Tuning a nanobody against a bacterial four helix bundle

The surface this nanobody covered was a helical face of a bacterial four helix bundle protein. Acidic side chains lined one part of it, lysines and a tryptophan marked another, and small or hydrophobic residues lay between them.

The target was: MNLMANYKNLIAWQKAHKLALLIYKLTESFPRHEQFALTTQLRRAVLSIPTNIVEGYNRKSKKEFVHFIDIALGSVAEVEYLLEFSVDLGYINEADIKESKMLIVEVGKLLWSIQKSQLQP

The starting nanobody was: QVQLVESGGGLVQAGGSLRLSCAASGIPFPVALMAWYRQDPGKQRALVARIILSGVADYDDSVKGRFTISRDNAKNTVHLQMNSLKPEDTAVYYCNAYDPRYGDDYWGQGTQVTVSS

Predicted complex (target, then binder):
Amino acid sequence: MNLMANYKNLIAWQKAHKLALLIYKLTESFPRHEQFALTTQLRRAVLSIPTNIVEGYNRKSKKEFVHFIDIALGSVAEVEYLLEFSVDLGYINEADIKESKMLIVEVGKLLWSIQKSQLQP
Amino acid sequence: QVQLVESGGGLVQAGGSLRLSCAASGIPFPVALMAWYRQDPGKQRALVARIILSGVADYDDSVKGRFTISRDNAKNTVHLQMNSLKPEDTAVYYCNAYDPRYGDDYWGQGTQVTVSS
């Protein structure tokens, strides 16, 4: 049986992973003085999303799973805020974040969907 | 000091509408998750609706299509528009501001909603 890292079959993880890759690429253009500030904060926040999906997926307790997905949802919100802030600062423009914003919405919906599926009998 | 203040509760006839509001103050960062819960006497609080910063919302099945949650991130305010109210919607409604990444789990004092037949 091929169990190629079974969390990679989760659509929520796939979309969160893609968002993380986009954010890493977008932040390459940020000013050097942000290297240990906004760049690091945004990258940490976006990596937290797929990381917490994986952590929750490996738990046997529904309560622990729900908890890790709630952490991931908090990180989705942080990424959206920091992206909007980056646009306000002029580091990137609205066209640059269009795909990332679509993924943020999609990931948020997927995270709640998988969380609700674990709470059903 | 963190404070959540609910308003908009009251008595309404079945089929009517109410709009609940909750303003959060004393929170230094926009809260990731805001929600409305409701509680019948002797029972645990049950989720009614929740919303993240982006505006993506989730609803309990019993209120879908009748209730709408919204938030104003600049004011850290969340609203619950409750339409087509039923007697079974009678409960104390609580506002929740939640972010487990920072240990934020704040609750208001609740507002009574009573739906008469």
């Amino acid at each position: 049986m091929n169990l190629m890292a079974n969390y990679k079959n989760l659509i929520a993880w796939q979309k969160a992973h893609k968002l993380a890759l986009l954010i890493y690429k977008l932040t390459e253009s940020f000013p050097r003085h942000e290297q240990f500030a906004l760049t690091t904060q945004l990258r940490r926040a976006v990596l937290s999303i797929p990381t917490n999906i994986v952590e929750g997926y490996n738990r046997k307790s529904k309560k622990e799973f729900v908890h890790f997905i709630d952490i991931a949802l908090g990180s989705v919100a942080e990424v959206e805020y920091l992206l909007e802030f980056s646009v306000d600062l002029g580091y990137i423009n609205e066209a640059d974040i269009k795909e990332s914003k679509m993924l943020i919405v999609e990931v948020g919906k997927l995270l709640w969907s998988i969380q609700k599926s674990q709470l059903q009998p | 000091q963190v404070q959540l203040v609910e308003s908009g509760g009251g008595l309404v006839q079945a089929g009517g509408s109410l709009r609940l509001s909750c303003a959060a103050s004393g929170i230094p960062f926009p809260v990731a998750l805001m929600a409305w819960y409701r509680q019948d006497p002797g029972k645990q609080r049950a989720l009614v609706a929740r919303i993240i910063l982006s505006g993506v919302a989730d609803y309990d099945d019993s209120v879908k299509g009748r209730f709408t949650i919204s938030r104003d991130n600049a004011k850290n305010t969340v609203h619950l528009q409750m339409n087509s109210l039923k007697p079974e919607d009678t409960a104390v409604y609580y506002c929740n501001a939640y972010d487990p990444r920072y240990g934020d789990d704040y609750w208001g004092q609740g507002t009574q909603v009573t739906v008469s037949s």

Every structure and every shift in binding I'll describe came from computation, with nothing measured at the bench. Residues are numbered sequentially along each chain, without an antibody numbering scheme.

At the outset, the binder's CDR1 touched target Gly74, Tyr81 and Trp112. CDR2 stretched from target Glu80 across to Lys116, and CDR3 met target Asp70, Ile71, Gly74 and Glu78. This design was our first lead, and each candidate was compared with the current lead.

1. Here's my read on V56I: probably a large loss in predicted affinity. The binder's Val56, in CDR2, had nestled against target Val105, Gly108 and Lys109, but with isoleucine no reliable binding pose emerged. A glycine lets a partner come very close to a helix, so there may have been no room for another carbon.

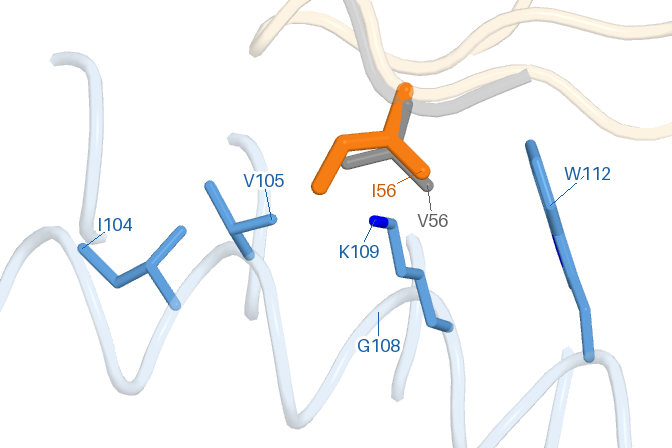
V56I overlaid on the lead's pose near target Val105, Gly108 and Lys109, with the old side chain gray, the new one orange and target residues blue. These views use one predicted model apiece and draw its polar contacts as dashes; the discussion ignores those that don't recur across predictions.

2. Following L53G, the complex showed severely impaired binding in the prediction. Leu53 in CDR2 had rested on target Ala77 and Tyr81, and the variant could not be placed with confidence. Glycine removes hydrophobic bulk and loosens a loop, and either effect could have hurt.

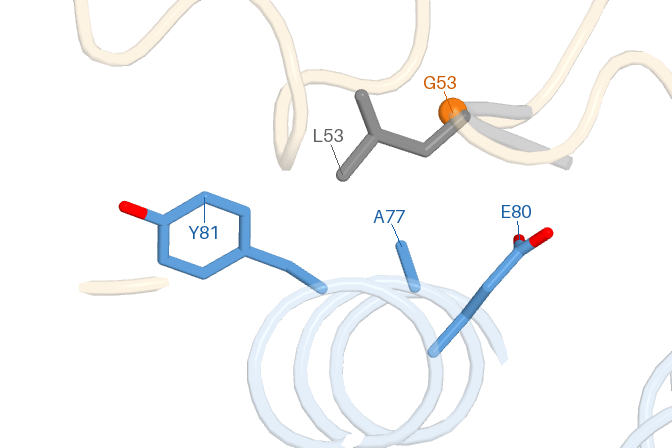
L53G overlaid on the lead's pose beside target Ala77, Glu80 and Tyr81.

3. Once Y98F was introduced, the modelled interaction weakened sharply. Tyr98 in CDR3 had leaned on target Asp70, whereas the variant found no convincing pose. Only a hydroxyl had gone, which suggested that this acidic spot preferred a polar neighbor.

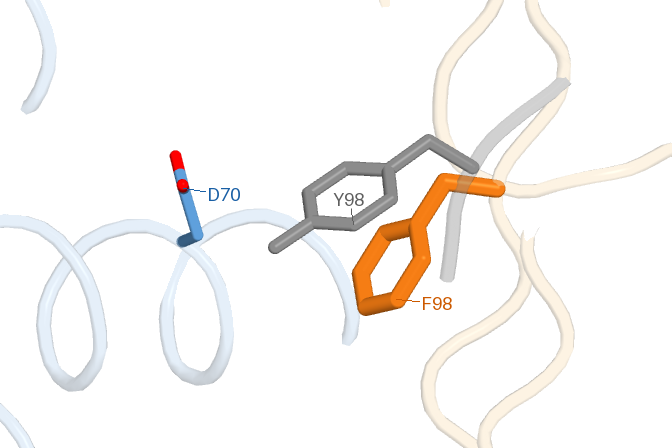
Y98F overlaid on the lead's pose beside target Asp70.

4. The variant combining V56I and P100L showed far poorer predicted binding. Binder Val56 had sat over target Gly108, and Pro100 in CDR3 against target Asp70 and Ile71; now the whole placement was uncertain. Since V56I had already failed alone, this told us little about the leucine.

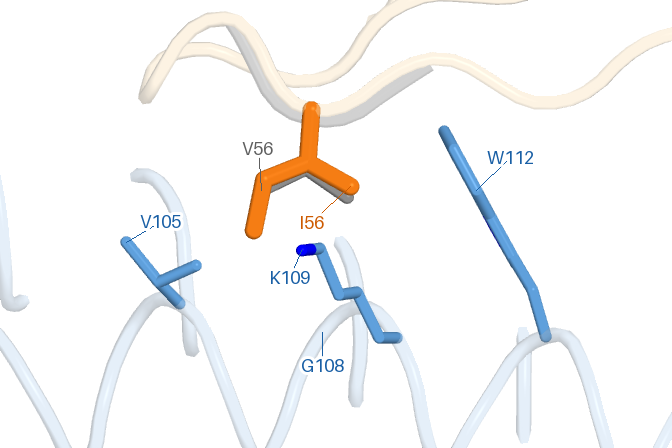
V56I from the double edit, overlaid on the lead's pose near target Val105, Gly108, Lys109 and Trp112.

5. The interface after S54V was predicted to be more stable, and this candidate became the current lead. Ser54 in CDR2 had made a backbone hydrogen bond with target Glu80, while valine had no consistent partner. Binder Val31 picked up target Glu78, but binder Val56 and Arg101 gave up some contacts. These changes did not readily explain the gain.

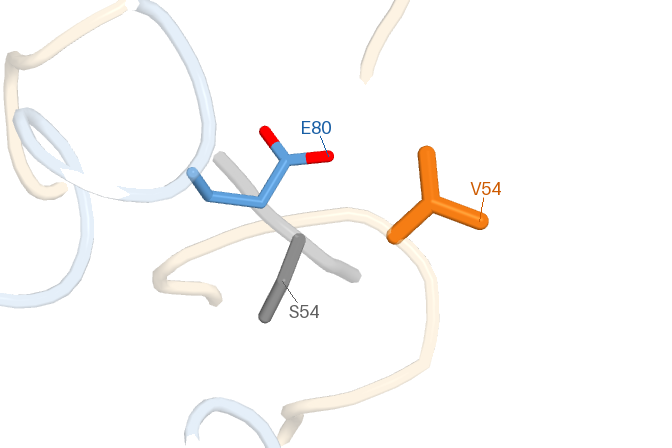
S54V beside target Glu80.

6. In our computational screen, D58N was predicted to weaken binding greatly. Asp58 in CDR2 had touched target Trp112 and formed a salt bridge with Lys116. Asparagine, similar in shape but neutral, kept only the tryptophan contact. CDR1 also lost some packing, and salt bridges gained elsewhere did not compensate. The missing negative charge was the likeliest cause.

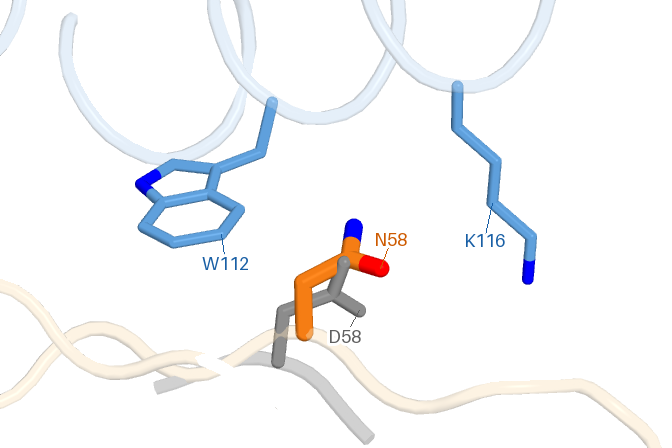
D58N beside target Trp112 and Lys116.

7. My read on P30R was a probable gain in predicted affinity, and the edit joined S54V in the lead. Pro30 in CDR1 had simply rested on target Tyr81. Arginine kept that contact and added salt bridges to target Glu80 and Glu84, its long stem and charged tip apparently suiting a ring flanked by acids.

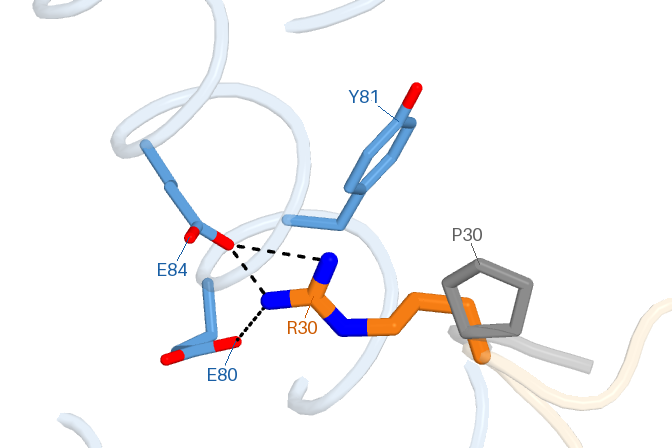
P30R beside target Glu80, Tyr81 and Glu84.

8. Following L53G, this time on the updated lead, the complex showed impaired binding in the model. Leucine had covered target Ala77 and Glu80, which glycine only grazed. Neighboring contacts shifted, and binder Arg30 lost its bridge to Glu80. The leucine seemed to support its neighbors as well as fill space.

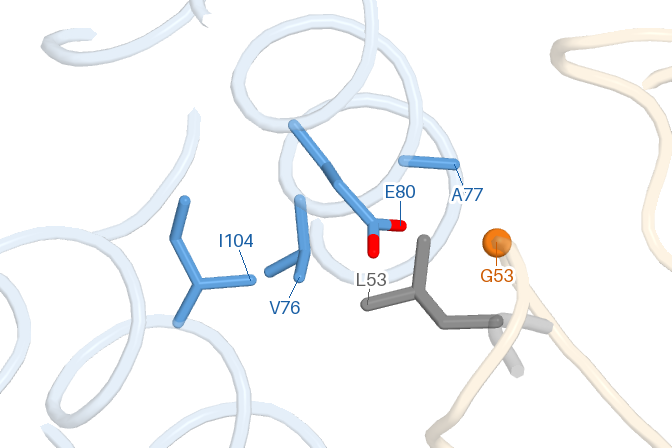
L53G near target Val76, Ala77, Glu80 and Ile104.

9. Once I51L and Y98W were introduced together, the computed interaction weakened drastically. Binder Ile51 had hardly reached target Trp112, while binder Tyr98 had contacted Asp70. No dependable pose remained. A bulkier ring beside the aspartate may have fitted badly, but I could not separate the two edits.

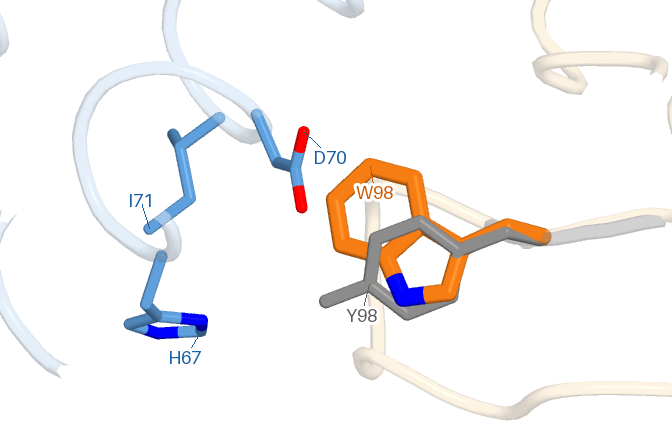
Y98W from the double edit, overlaid on the lead's pose near target His67, Asp70 and Ile71.

10. The R30Y variant showed much poorer predicted binding. Tyrosine still lay against target Tyr81, but the salt bridges to Glu80 and Glu84 vanished. Proline, arginine and tyrosine had all reached that ring, so the positive charge was probably what set arginine apart.

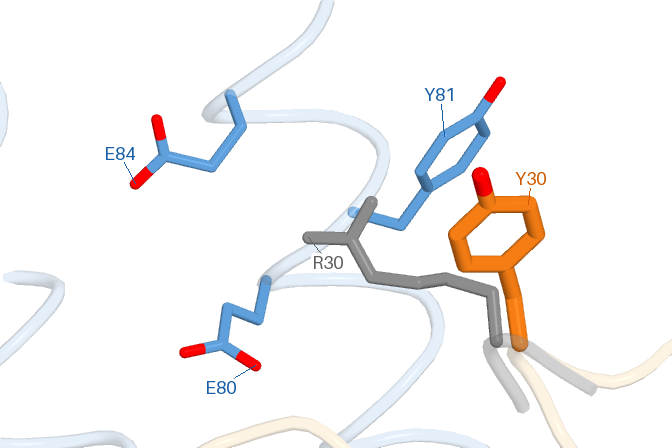
R30Y beside target Glu80, Tyr81 and Glu84.

11. The interface after D58V was expected to be far less stable. Binder Asp58 had engaged target Trp112 and Lys116, and with valine the binder had no trustworthy placement. A branched hydrocarbon cannot pair with lysine's charge, which fitted what asparagine had suggested.

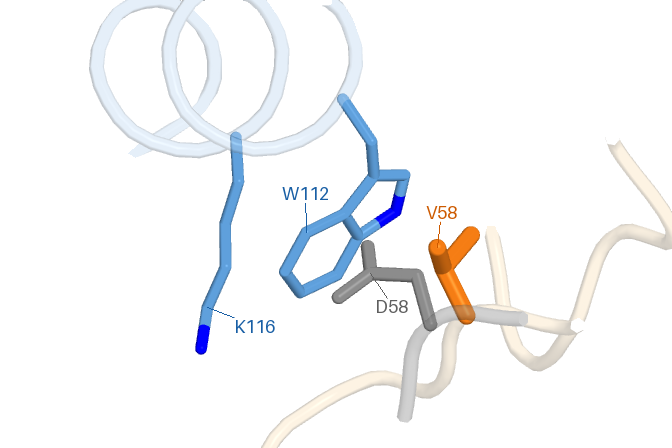
D58V with target Trp112 and Lys116.

12. In our screen, L33R together with Y98R was predicted to strengthen binding, and both were carried forward. In CDR1, Arg33 preserved leucine's contact with target Trp112. In CDR3, Arg98 turned simple packing against target Asp70 into a salt bridge. Binder Val31 and Ile52 shed some packing. Arginine can suit both aromatic rings and carboxylates, so either edit might have supplied the benefit.

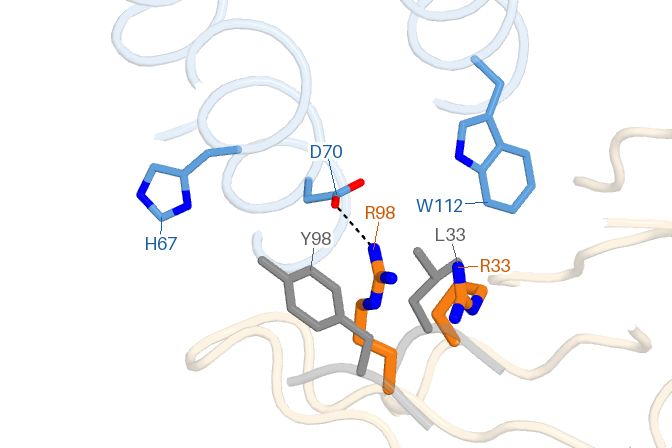
L33R and Y98R near target His67, Asp70 and Trp112.

13. I read P100L, now on its own, as a probable gain in computed affinity, and it entered the lead. Binder Pro100 had by then been sitting against target Gly74; leucine instead reached Asp70 and Leu73. Hydrophobic contact between the leucines plausibly helped. This also pointed toward V56I as the trouble in the fourth candidate, although the background had changed.

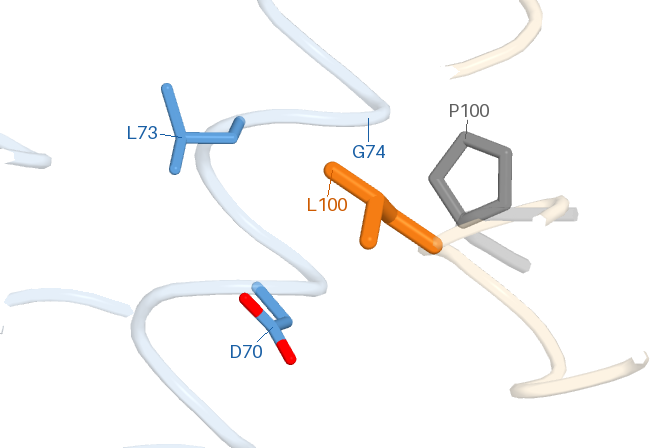
P100L beside target Asp70, Leu73 and Gly74.

14. Following A57Y, modelled binding was badly impaired. Ala57 in CDR2 had just brushed target Trp112, and tyrosine made no lasting target contact. Binder Arg33 and Arg98 showed bridges to target Asp70, but Arg33 left Trp112 and binder Arg30 lost Glu80. I suspected that the large ring disturbed the fit indirectly.

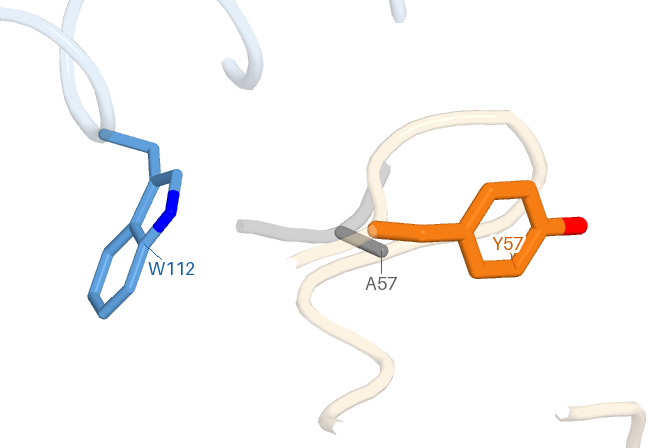
A57Y near target Trp112.

15. Once I52N was introduced, the predicted interaction weakened greatly. Ile52 in CDR2 had spanned target Ala77 and Trp112, and the variant settled into no clear pose. Burying a polar amide on that hydrophobic patch was probably costly.

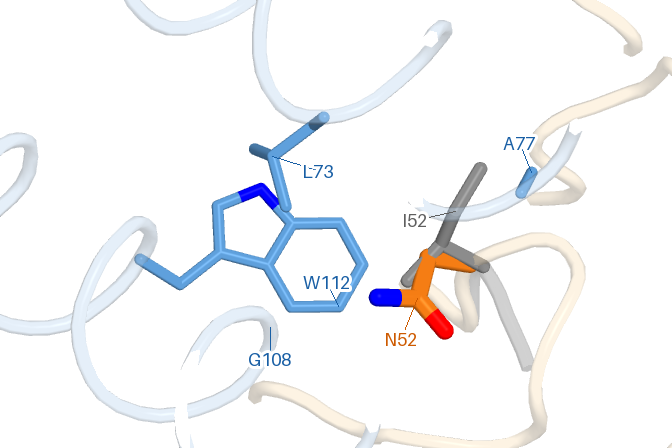
I52N overlaid on the lead's pose near target Leu73, Ala77, Gly108 and Trp112.

16. The D58L variant showed far poorer computed binding. Where binder Asp58 had held target Trp112 and Lys116, leucine left the pose unresolved. Asparagine, valine and leucine differed in shape and polarity, yet all fared badly, arguing that the charge mattered.

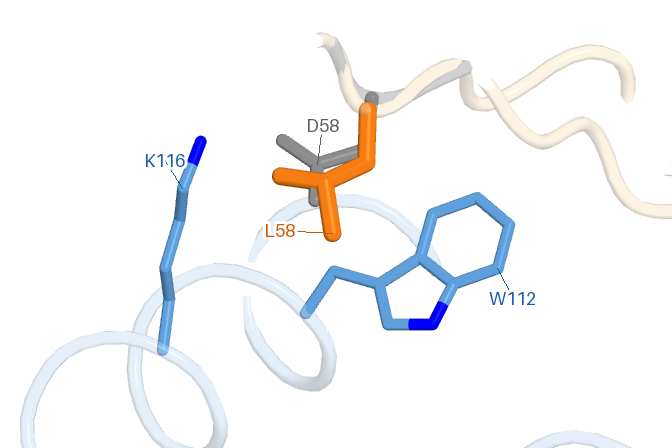
D58L overlaid on the lead's pose beside target Trp112 and Lys116.

The best design overall was the thirteenth candidate, carrying P30R, L33R, S54V, Y98R and P100L. It was predicted to bind far better than the start, with a confidently modelled interface.

Its sequence was: QVQLVESGGGLVQAGGSLRLSCAASGIPFRVARMAWYRQDPGKQRALVARIILVGVADYDDSVKGRFTISRDNAKNTVHLQMNSLKPEDTAVYYCNARDLRYGDDYWGQGTQVTVSS

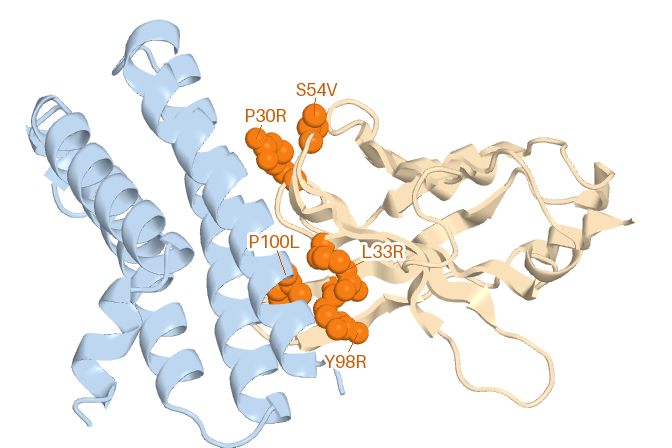
The whole final complex, with the target pale blue, the binder pale orange and side chains that differ from the start as orange spheres.

So what did this target want? The predictions favored matched charges around a snug hydrophobic center. On the acidic side, binder Arg30 paired with target Glu80 and Glu84, and binder Arg101 with Glu78. On the other side, binder Asp58 answered target Lys116. Between them, the binder's aliphatic Ile52, Leu53, Val56 and Leu100 covered the surface around target Leu73, Ala77, Gly108 and Trp112.

Arginines at binder positions 33 and 98 were favored as a pair, although Arg98's salt bridge did not persist in the final model. Val54 was favored without an evident contact to explain it. The predictions argued against removing the charge at binder position 30 or 58, making 52 polar, stripping 53 to glycine, enlarging 56 or 57, or putting phenylalanine at 98.